# A ranked series of nanobody variants against a Rhizobium DUF3509 protein

The starting design was a nanobody (VHH) that sat across a helix, a loop and a strand of its target, a DUF3509 domain-containing protein from Rhizobium. Binding was never measured, and every structure and outcome described here was computed.

Target sequence: MNLDISPIFRPYLDEAIARFTYLHPEVAVTTTEGGVEVSSSDLDLIAAFRHTLYRQKIHRETEMLRRAVIERLLR

Starting design: DVQLVESGGGLVQPGGSLRLSCAASGFTISDYYMGWFRQAPGKEREFIGTISPGGGAIMYAVSEKGRFTISRDNSKNTLYLQMNSLRPEDTAVYYCARSKAGNVRNFADYWGQGTLVTVSS

Predicted complex (target, then binder):
């Protein structure tokens, strides 16, 4: 199943794919020009993938903010 | 001409450490999911862990419990496995593998020939 993924999530795809396929080892996910191709059409798995991607974006953006604050304080 | 060549195996005492290398040629390792596996005599091949193309996600099999560390050096196109606190149960042939699709656990398209690690007193 081909999923369109917004460009704002693209930086997090490789990590999200690794995390999702670790939990769902029977599912293949590859990047495409417009997003990803998932080897299942199960709607619950698709929703789980999208959730993993949203969580990955939040995690990385929160880490960036924490690091920037720490660097400022350590000046 | 894709190749993966593992090295660094050998005999080590229990409690010791060893670093394995996986030299890649014919492709760029930072474009692929890379992984480590092992196979003890008479046993099925066992997944150890994987690293994402960007290097931002490294996932380990639960059984490893922090003894093993995956890393890579893109300038040498080489994947590493640092193994600490080695036990006789870690005796196996160690393989690296690559995949375009998700982690390498079930979708590897190339495998190395392996390097033997023996943990014995």
């Amino acid at each position: 199943m081909n999923l369109d993924i917004s460009p704002i999530f693209r930086p997090y795809l490789d990590e999200a794919i690794a995390r999702f396929t670790y939990l769902h080892p029977e599912v293949a996910v590859t990047t495409t020009e417009g997003g990803v191709e998932v080897s299942s059409s199960d709607l619950d798995l698709i929703a789980a993938f999208r959730h993993t991607l949203y969580r990955q974006k939040i995690h990385r953006e929160t880490e960036m903010l924490r690091r920037a604050v720490i660097e400022r304080l350590l000046r | 001409d894709v190749q993966l060549v593992e090295s660094g195996g050998g005999l080590v005492q229990p409690g010791g450490s060893l670093r394995l290398s996986c030299a890649a040629s014919g492709f760029t390792i930072s474009d692929y999911y890379m992984g480590w596996f092992r196979q003890a005599p008479g046993k099925e091949r066992e997944f150890i862990g994987t690293i994402s193309p960007g290097g931002g996600a490294i996932m380990y099999a639960v059984s490893e419990k922090g003894r093993f560390t995956i890393s890579r050096d893109n300038s040498k196109n080489t994947l590493y496995l640092q193994m600490n606190s080695l036990r006789p149960e870690d005796t196996a042939v160690y393989y690296c593998a690559r995949s375009k699709a998700g982690n390498v656990r079930n979708f590897a398209d190339y495998w190395g020939q392996g390097t033997l690690v023996t943990v014995s007193s």

Residues are numbered sequentially along each chain, without an antibody numbering scheme. The target helix from D14 to Y22 was covered by the binder's Y33 in CDR1, by CDR2 and by framework residue F47. CDR3 reached from target T21 along the P25 to A28 loop, and binder G102 formed a backbone-to-backbone hydrogen bond with V29 in the target strand. Each candidate was made from, and compared with, the best design so far, called the reference.

## A101F

Binder A101, in CDR3, rested against target A28. Once A101F was introduced, the nanobody became a weaker binder in the prediction. The candidate could not be placed reliably on the target, so its contacts were unknown. A phenyl ring may have been too bulky beside the backbone pairing made by binder G102.

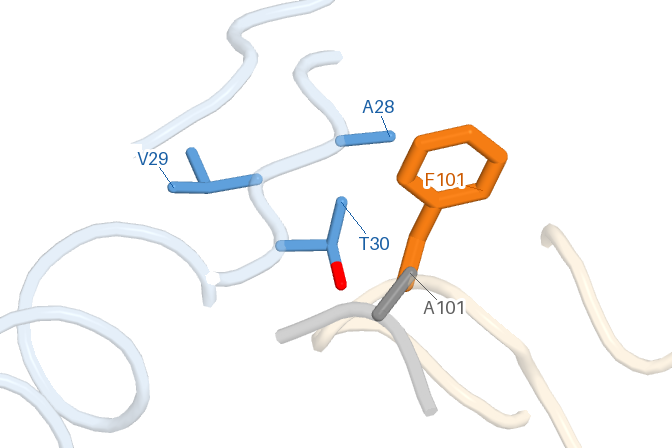
A101F near target A28, V29 and T30, with the old side chain in gray, the new one in orange and target residues in blue. Here and below, any dashes link polar atoms that lie close in one sampled model; the discussion ignores those that don't recur across predictions.

## M59W/K100R

Binder M59 lay against target Y22, while K100 only grazed target V29 and T30. Predicted binding for M59W/K100R showed a loss relative to the reference. No dependable binding arrangement emerged. The rigid indole may have fitted less readily than flexible methionine, but its effect could not be separated from that of the arginine.

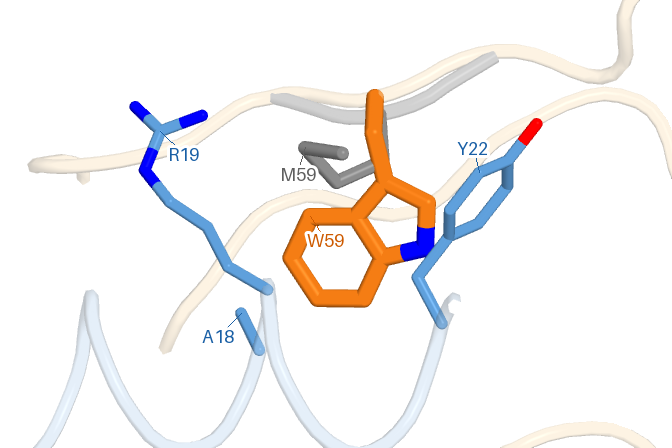
M59W, with the variant laid onto the earlier design's pose, near target A18, R19 and Y22.

## N106K

In CDR3, N106 formed a hydrogen bond to the backbone of target P25. Against the target, N106K was predicted to perform worse than the reference. Its placement was uncertain, but lysine was plausibly too long to reproduce a bond made by a short amide.

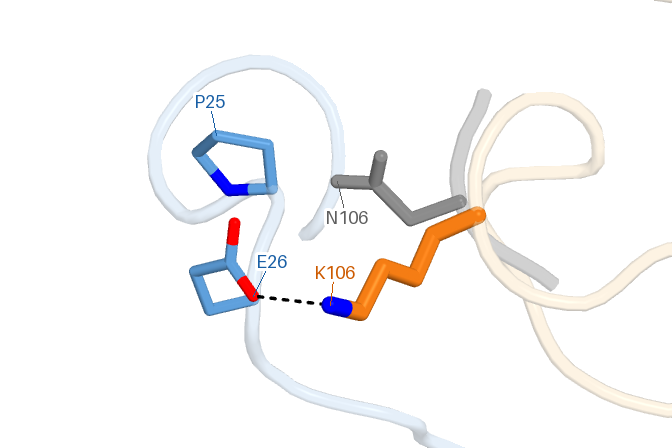
N106K beside target P25 and E26.

## Y33R

Binder Y33 hydrogen-bonded to the backbone of target D14 and leaned on I17 and A18. With Y33R, affinity was expected to decrease. The complex was left poorly defined. Arginine can donate hydrogen bonds, but its charged, flexible side chain probably suited this nonpolar patch less well than an aromatic ring.

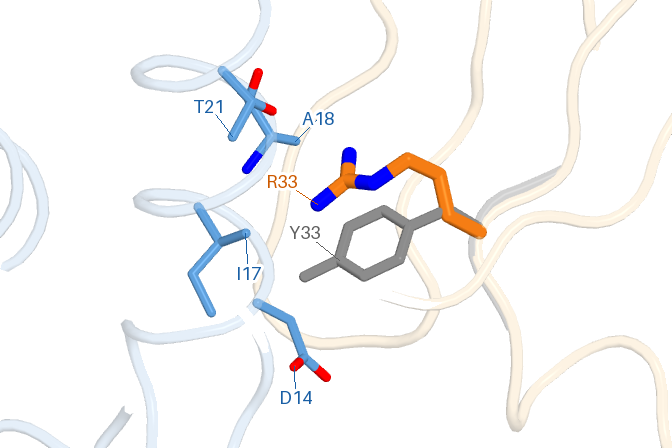
Y33R, superposed on the earlier design's pose, with target D14, I17, A18 and T21.

## M59W/A101P

This candidate altered binder M59 and A101, which touched target Y22 and A28, respectively. The consequence of M59W/A101P was that computed binding worsened, and no trustworthy contacts could be assigned. Both candidates containing M59W had now lost ground, which cast suspicion on tryptophan without isolating it. Proline could also have distorted the CDR3 backbone.

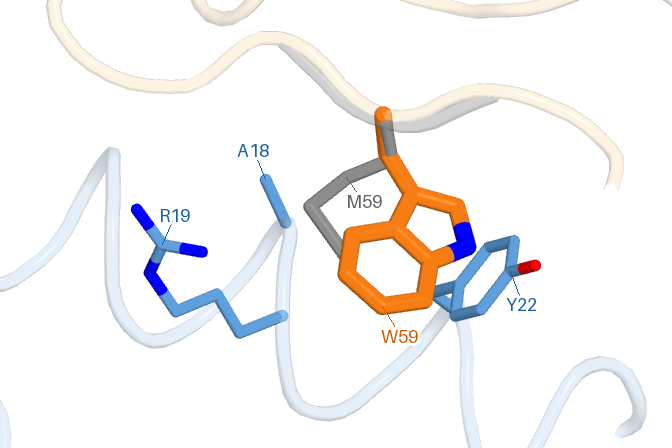
M59W, overlaid on the earlier design's pose, with target A18, R19 and Y22.

## F107M

The ring of binder F107 covered target E26, V27 and A28. Once F107M was introduced, modelled binding became weaker, with no settled position on the target. Methionine is also hydrophobic, so the loss suggested that the broad, flat shape of phenylalanine mattered.

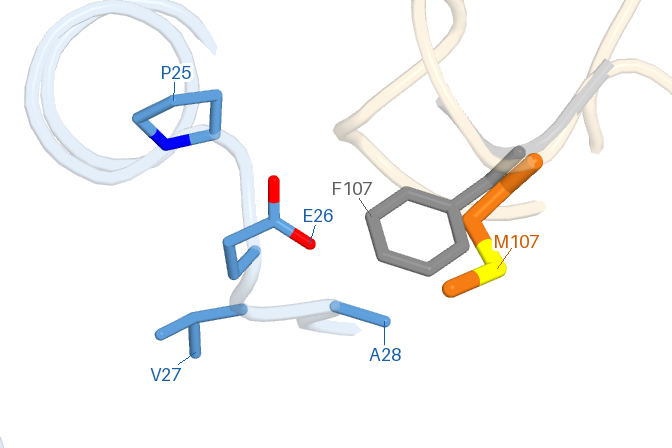
F107M beside target P25, E26, V27 and A28.

## A101V/F107S

Binder A101 and F107 both met target A28, with F107 extending over E26 and V27. For A101V/F107S, the predicted result was a loss relative to the reference. The new contacts could not be established. Serine probably gave up much of the ring's packing surface, although the branched valine may have contributed.

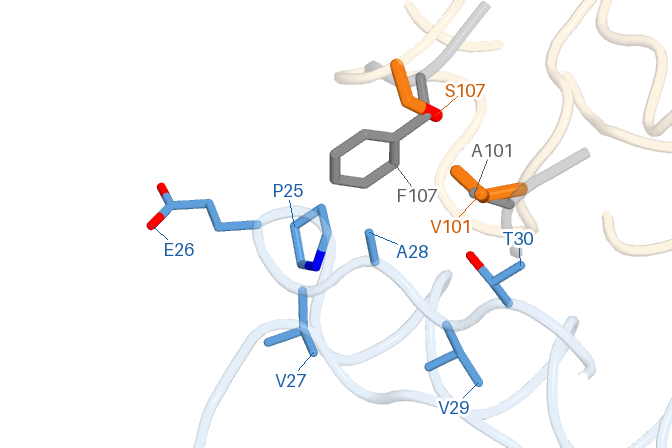
A101V/F107S with the target segment from P25 to T30.

## P53S

In CDR2, P53 sat against target D14 without hydrogen bonding to it. The P53S candidate performed better than the reference in the prediction and was carried forward. S53 hydrogen-bonded to D14 through both backbone and side chain, and binder Y33 and S52 also gained bonds to that aspartate. Proline lacks a backbone NH, so replacing it probably helped the loop offer donors to the carboxylate.

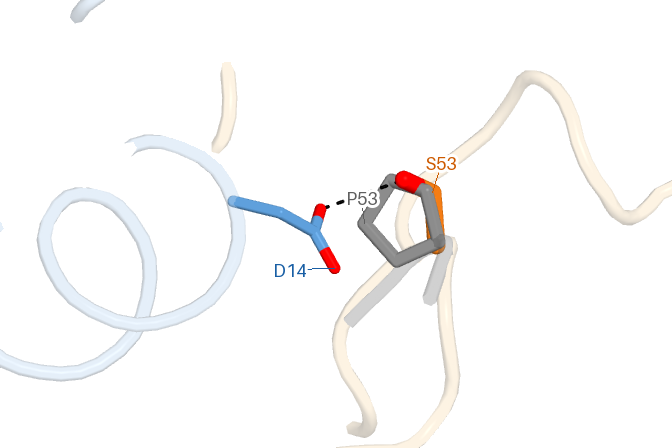
P53S beside target D14.

## G56D

The backbone of binder G56 was hydrogen-bonded to target R60. With G56D, affinity was expected to fall sharply, and the nanobody could no longer be positioned with confidence. Although aspartate might pair with arginine, the CDR2 turn may have needed glycine's conformational freedom, or nearby target E15 may have repelled the new charge.

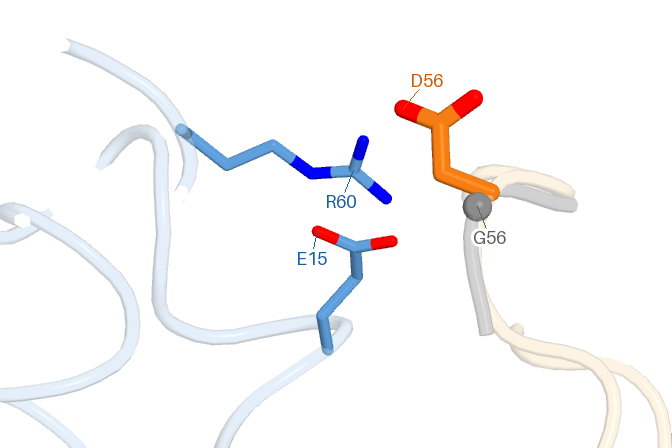
G56D with target E15 and R60.

## I29F

Binder I29, in CDR1, had no consistent contact with the target. The consequence of I29F was improved predicted binding, and it joined P53S in the reference. F29 made no lasting contact either, so the contacts did not explain the gain. An indirect effect on the shape of CDR1 was one possibility.

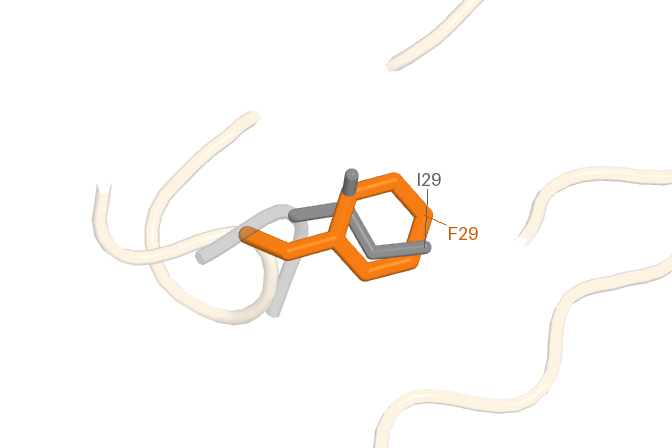
I29F, with no target residue close enough to be drawn.

## S53K/K100E

Binder S53 bonded to target D14 through backbone and side chain, whereas K100 merely brushed target V29 and T30. Once S53K/K100E was introduced, the nanobody became a tighter predicted binder, and both mutations were kept. K53 retained the backbone bond and lay against D14, while the side-chain bonds from binder positions 52 and 53 disappeared. E100 remained marginal to the interface. Lysine may have complemented the acidic D14, but neither mutation could be credited alone. The serine hydroxyl at position 53 appeared dispensable in this setting.

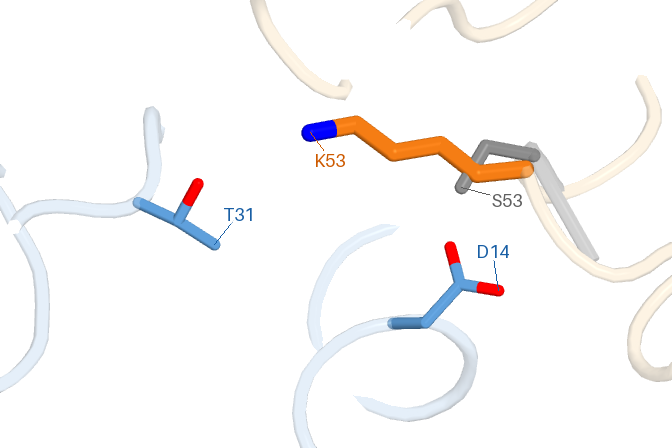
S53K with target D14 and T31.

## Y33F/K53S

Binder Y33 now bonded to the backbone and side chain of target D14 while contacting I17 and A18, and K53 also engaged D14. Computed binding for Y33F/K53S showed a large loss relative to the reference. F33 still touched I17 and A18 but made no bonds to D14. S53 kept the backbone bond and S52 regained its bond to D14, yet binder G56 and N103 lost their bonds to target R60 and V27, respectively. Because S53 had served well earlier, the missing tyrosine hydroxyl was the likelier cause, though Y33F was not tested alone.

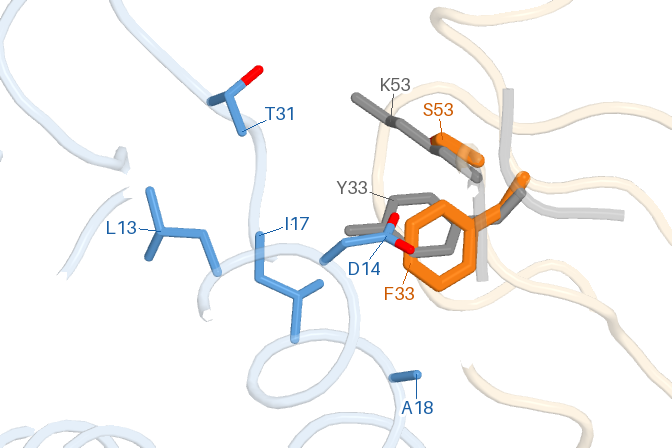
Y33F/K53S with target L13, D14, I17, A18 and T31.

## N103H

In the reference, binder N103 nestled against target T21 and P25 and hydrogen-bonded to the backbone of P25 and V27. The N103H candidate was predicted to perform far worse, and its binding geometry was unresolved. A compact amide can both donate to and accept from an exposed backbone, and the larger imidazole probably could not match that spacing.

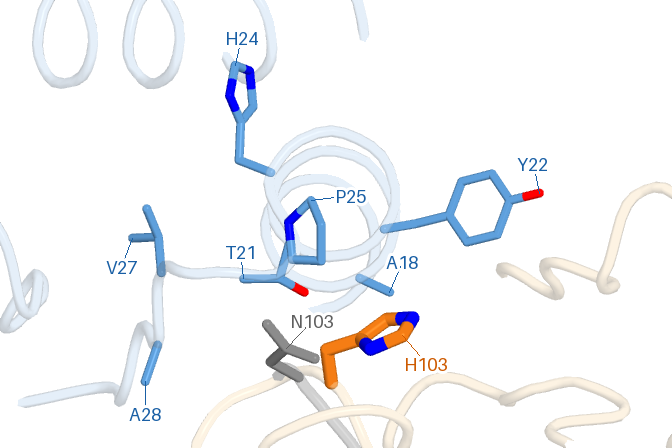
N103H, laid onto the earlier design's pose, with target residues including T21, P25 and V27.

## S52T

Binder S52 lay close against target D14. With S52T, affinity was expected to decrease greatly. T52 touched both D14 and E15, but binder Y33 lost contact with target A18, and the bonds from binder G56 to target R60 and from binder N103 to target V27 disappeared. The added methyl group may have crowded a tight site and shifted the wider interface.

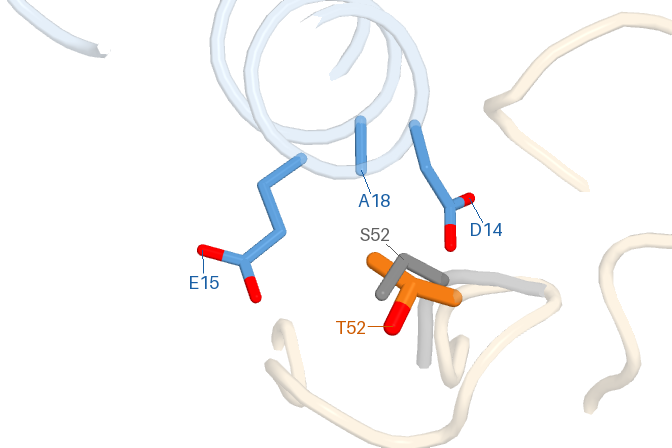
S52T with target D14, E15 and A18.

## M59Y

The contact made by binder M59 was with target Y22. Under M59Y, predicted binding held at about the same level, and the reference kept methionine. Y59 reached target A18 and R19 as well as Y22. The site evidently had room for this ring, but broader contact brought no clear benefit.

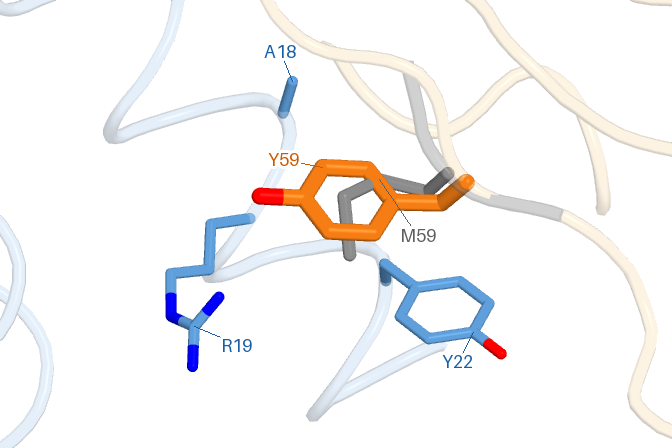
M59Y with target A18, R19 and Y22.

## Y33H/G56E

Binder Y33 engaged target D14, I17 and A18, and the G56 backbone bonded to target R60. Once Y33H/G56E was introduced, the nanobody became a far weaker binder in the model, with no reliable orientation. The result echoed the losses with G56D and with other replacements of Y33, so either mutation, or both, could have been responsible.

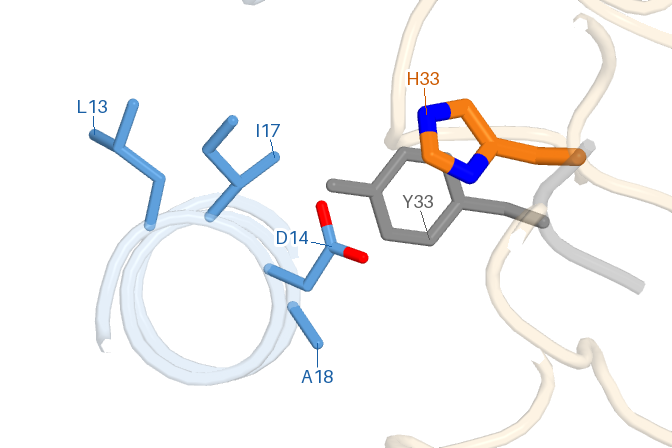
Y33H with target L13, D14, I17 and A18.

## S52N

This candidate again replaced binder S52, the small residue abutting target D14. For S52N, the computed result was a large loss relative to the reference. N52 kept the contact and added a hydrogen bond to D14, so the contacts alone did not account for the outcome. Together with S52T, it suggested little tolerance for side chains larger than serine.

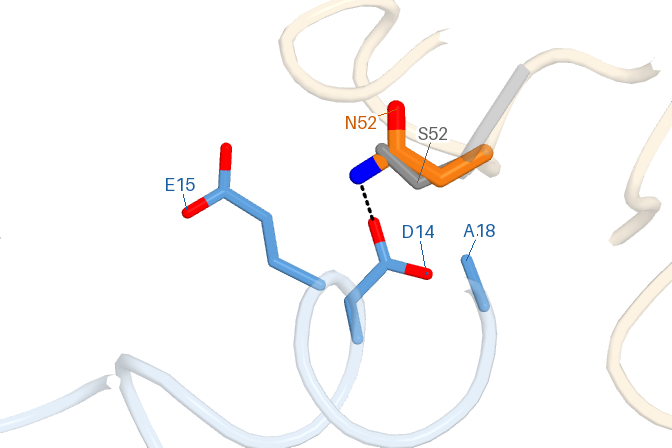
S52N with target D14, E15 and A18.

## F107V

Binder F107 still spanned target E26, V27 and A28. The F107V candidate was predicted to perform worse than the reference. V107 made only glancing contact with A28. As with methionine, a nonaromatic hydrophobic side chain seemed unable to replace the ring across this loop.

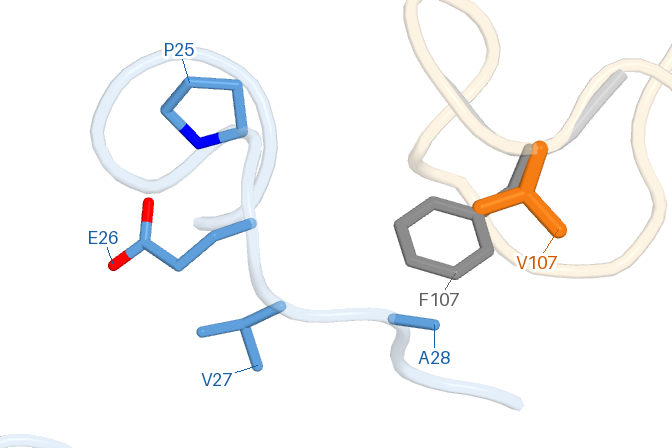
F107V beside target P25, E26, V27 and A28.

## I29F/P53K/K100E and the preferences of the target

The best design carried I29F/P53K/K100E relative to the start, with position 53 having passed through serine. Its predicted binding was far better than that of the starting design, and its interface was modelled with moderate confidence.

Final design: DVQLVESGGGLVQPGGSLRLSCAASGFTFSDYYMGWFRQAPGKEREFIGTISKGGGAIMYAVSEKGRFTISRDNSKNTLYLQMNSLRPEDTAVYYCARSEAGNVRNFADYWGQGTLVTVSS

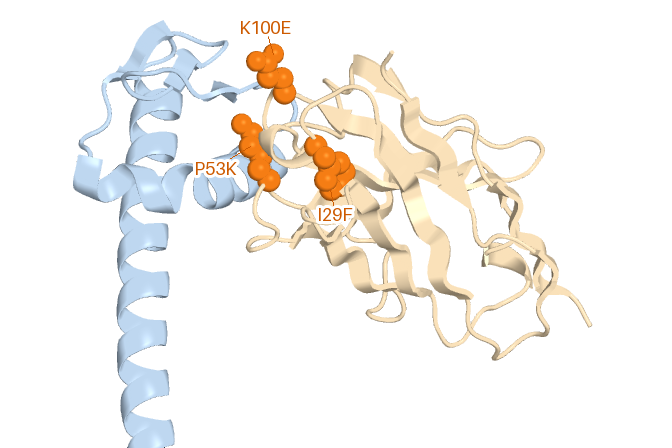
The whole final complex, with the target in pale blue, the binder in pale orange and side chains that differ from the start as orange spheres.

On the target helix, the predictions favored a binder that surrounded D14 with hydrogen-bond donors. In the final design these came from the backbones of K53 and G54 and from Y33, whose ring also covered target I17 and A18. The preferred binder residues were tyrosine at 33, a small serine at 52, a residue with a free backbone NH at 53, and glycine at 56 facing target R60. Either methionine or tyrosine served at 59 against target Y22, which binder F47 and Y60 also contacted.

Along the target loop and strand, the predictions favored a small alanine at binder position 101 beside the backbone pairing of G102, asparagines at 103 and 106 to bond with exposed backbone, and phenylalanine at 107. Binder F29 was favored without steady contact, whereas the contribution of E100 remained unresolved. The changes they disfavored were proline at 53, added bulk at 52 or 101, an acidic residue at 56, and loss of the tyrosine at 33, the amides at 103 and 106 or the ring at 107.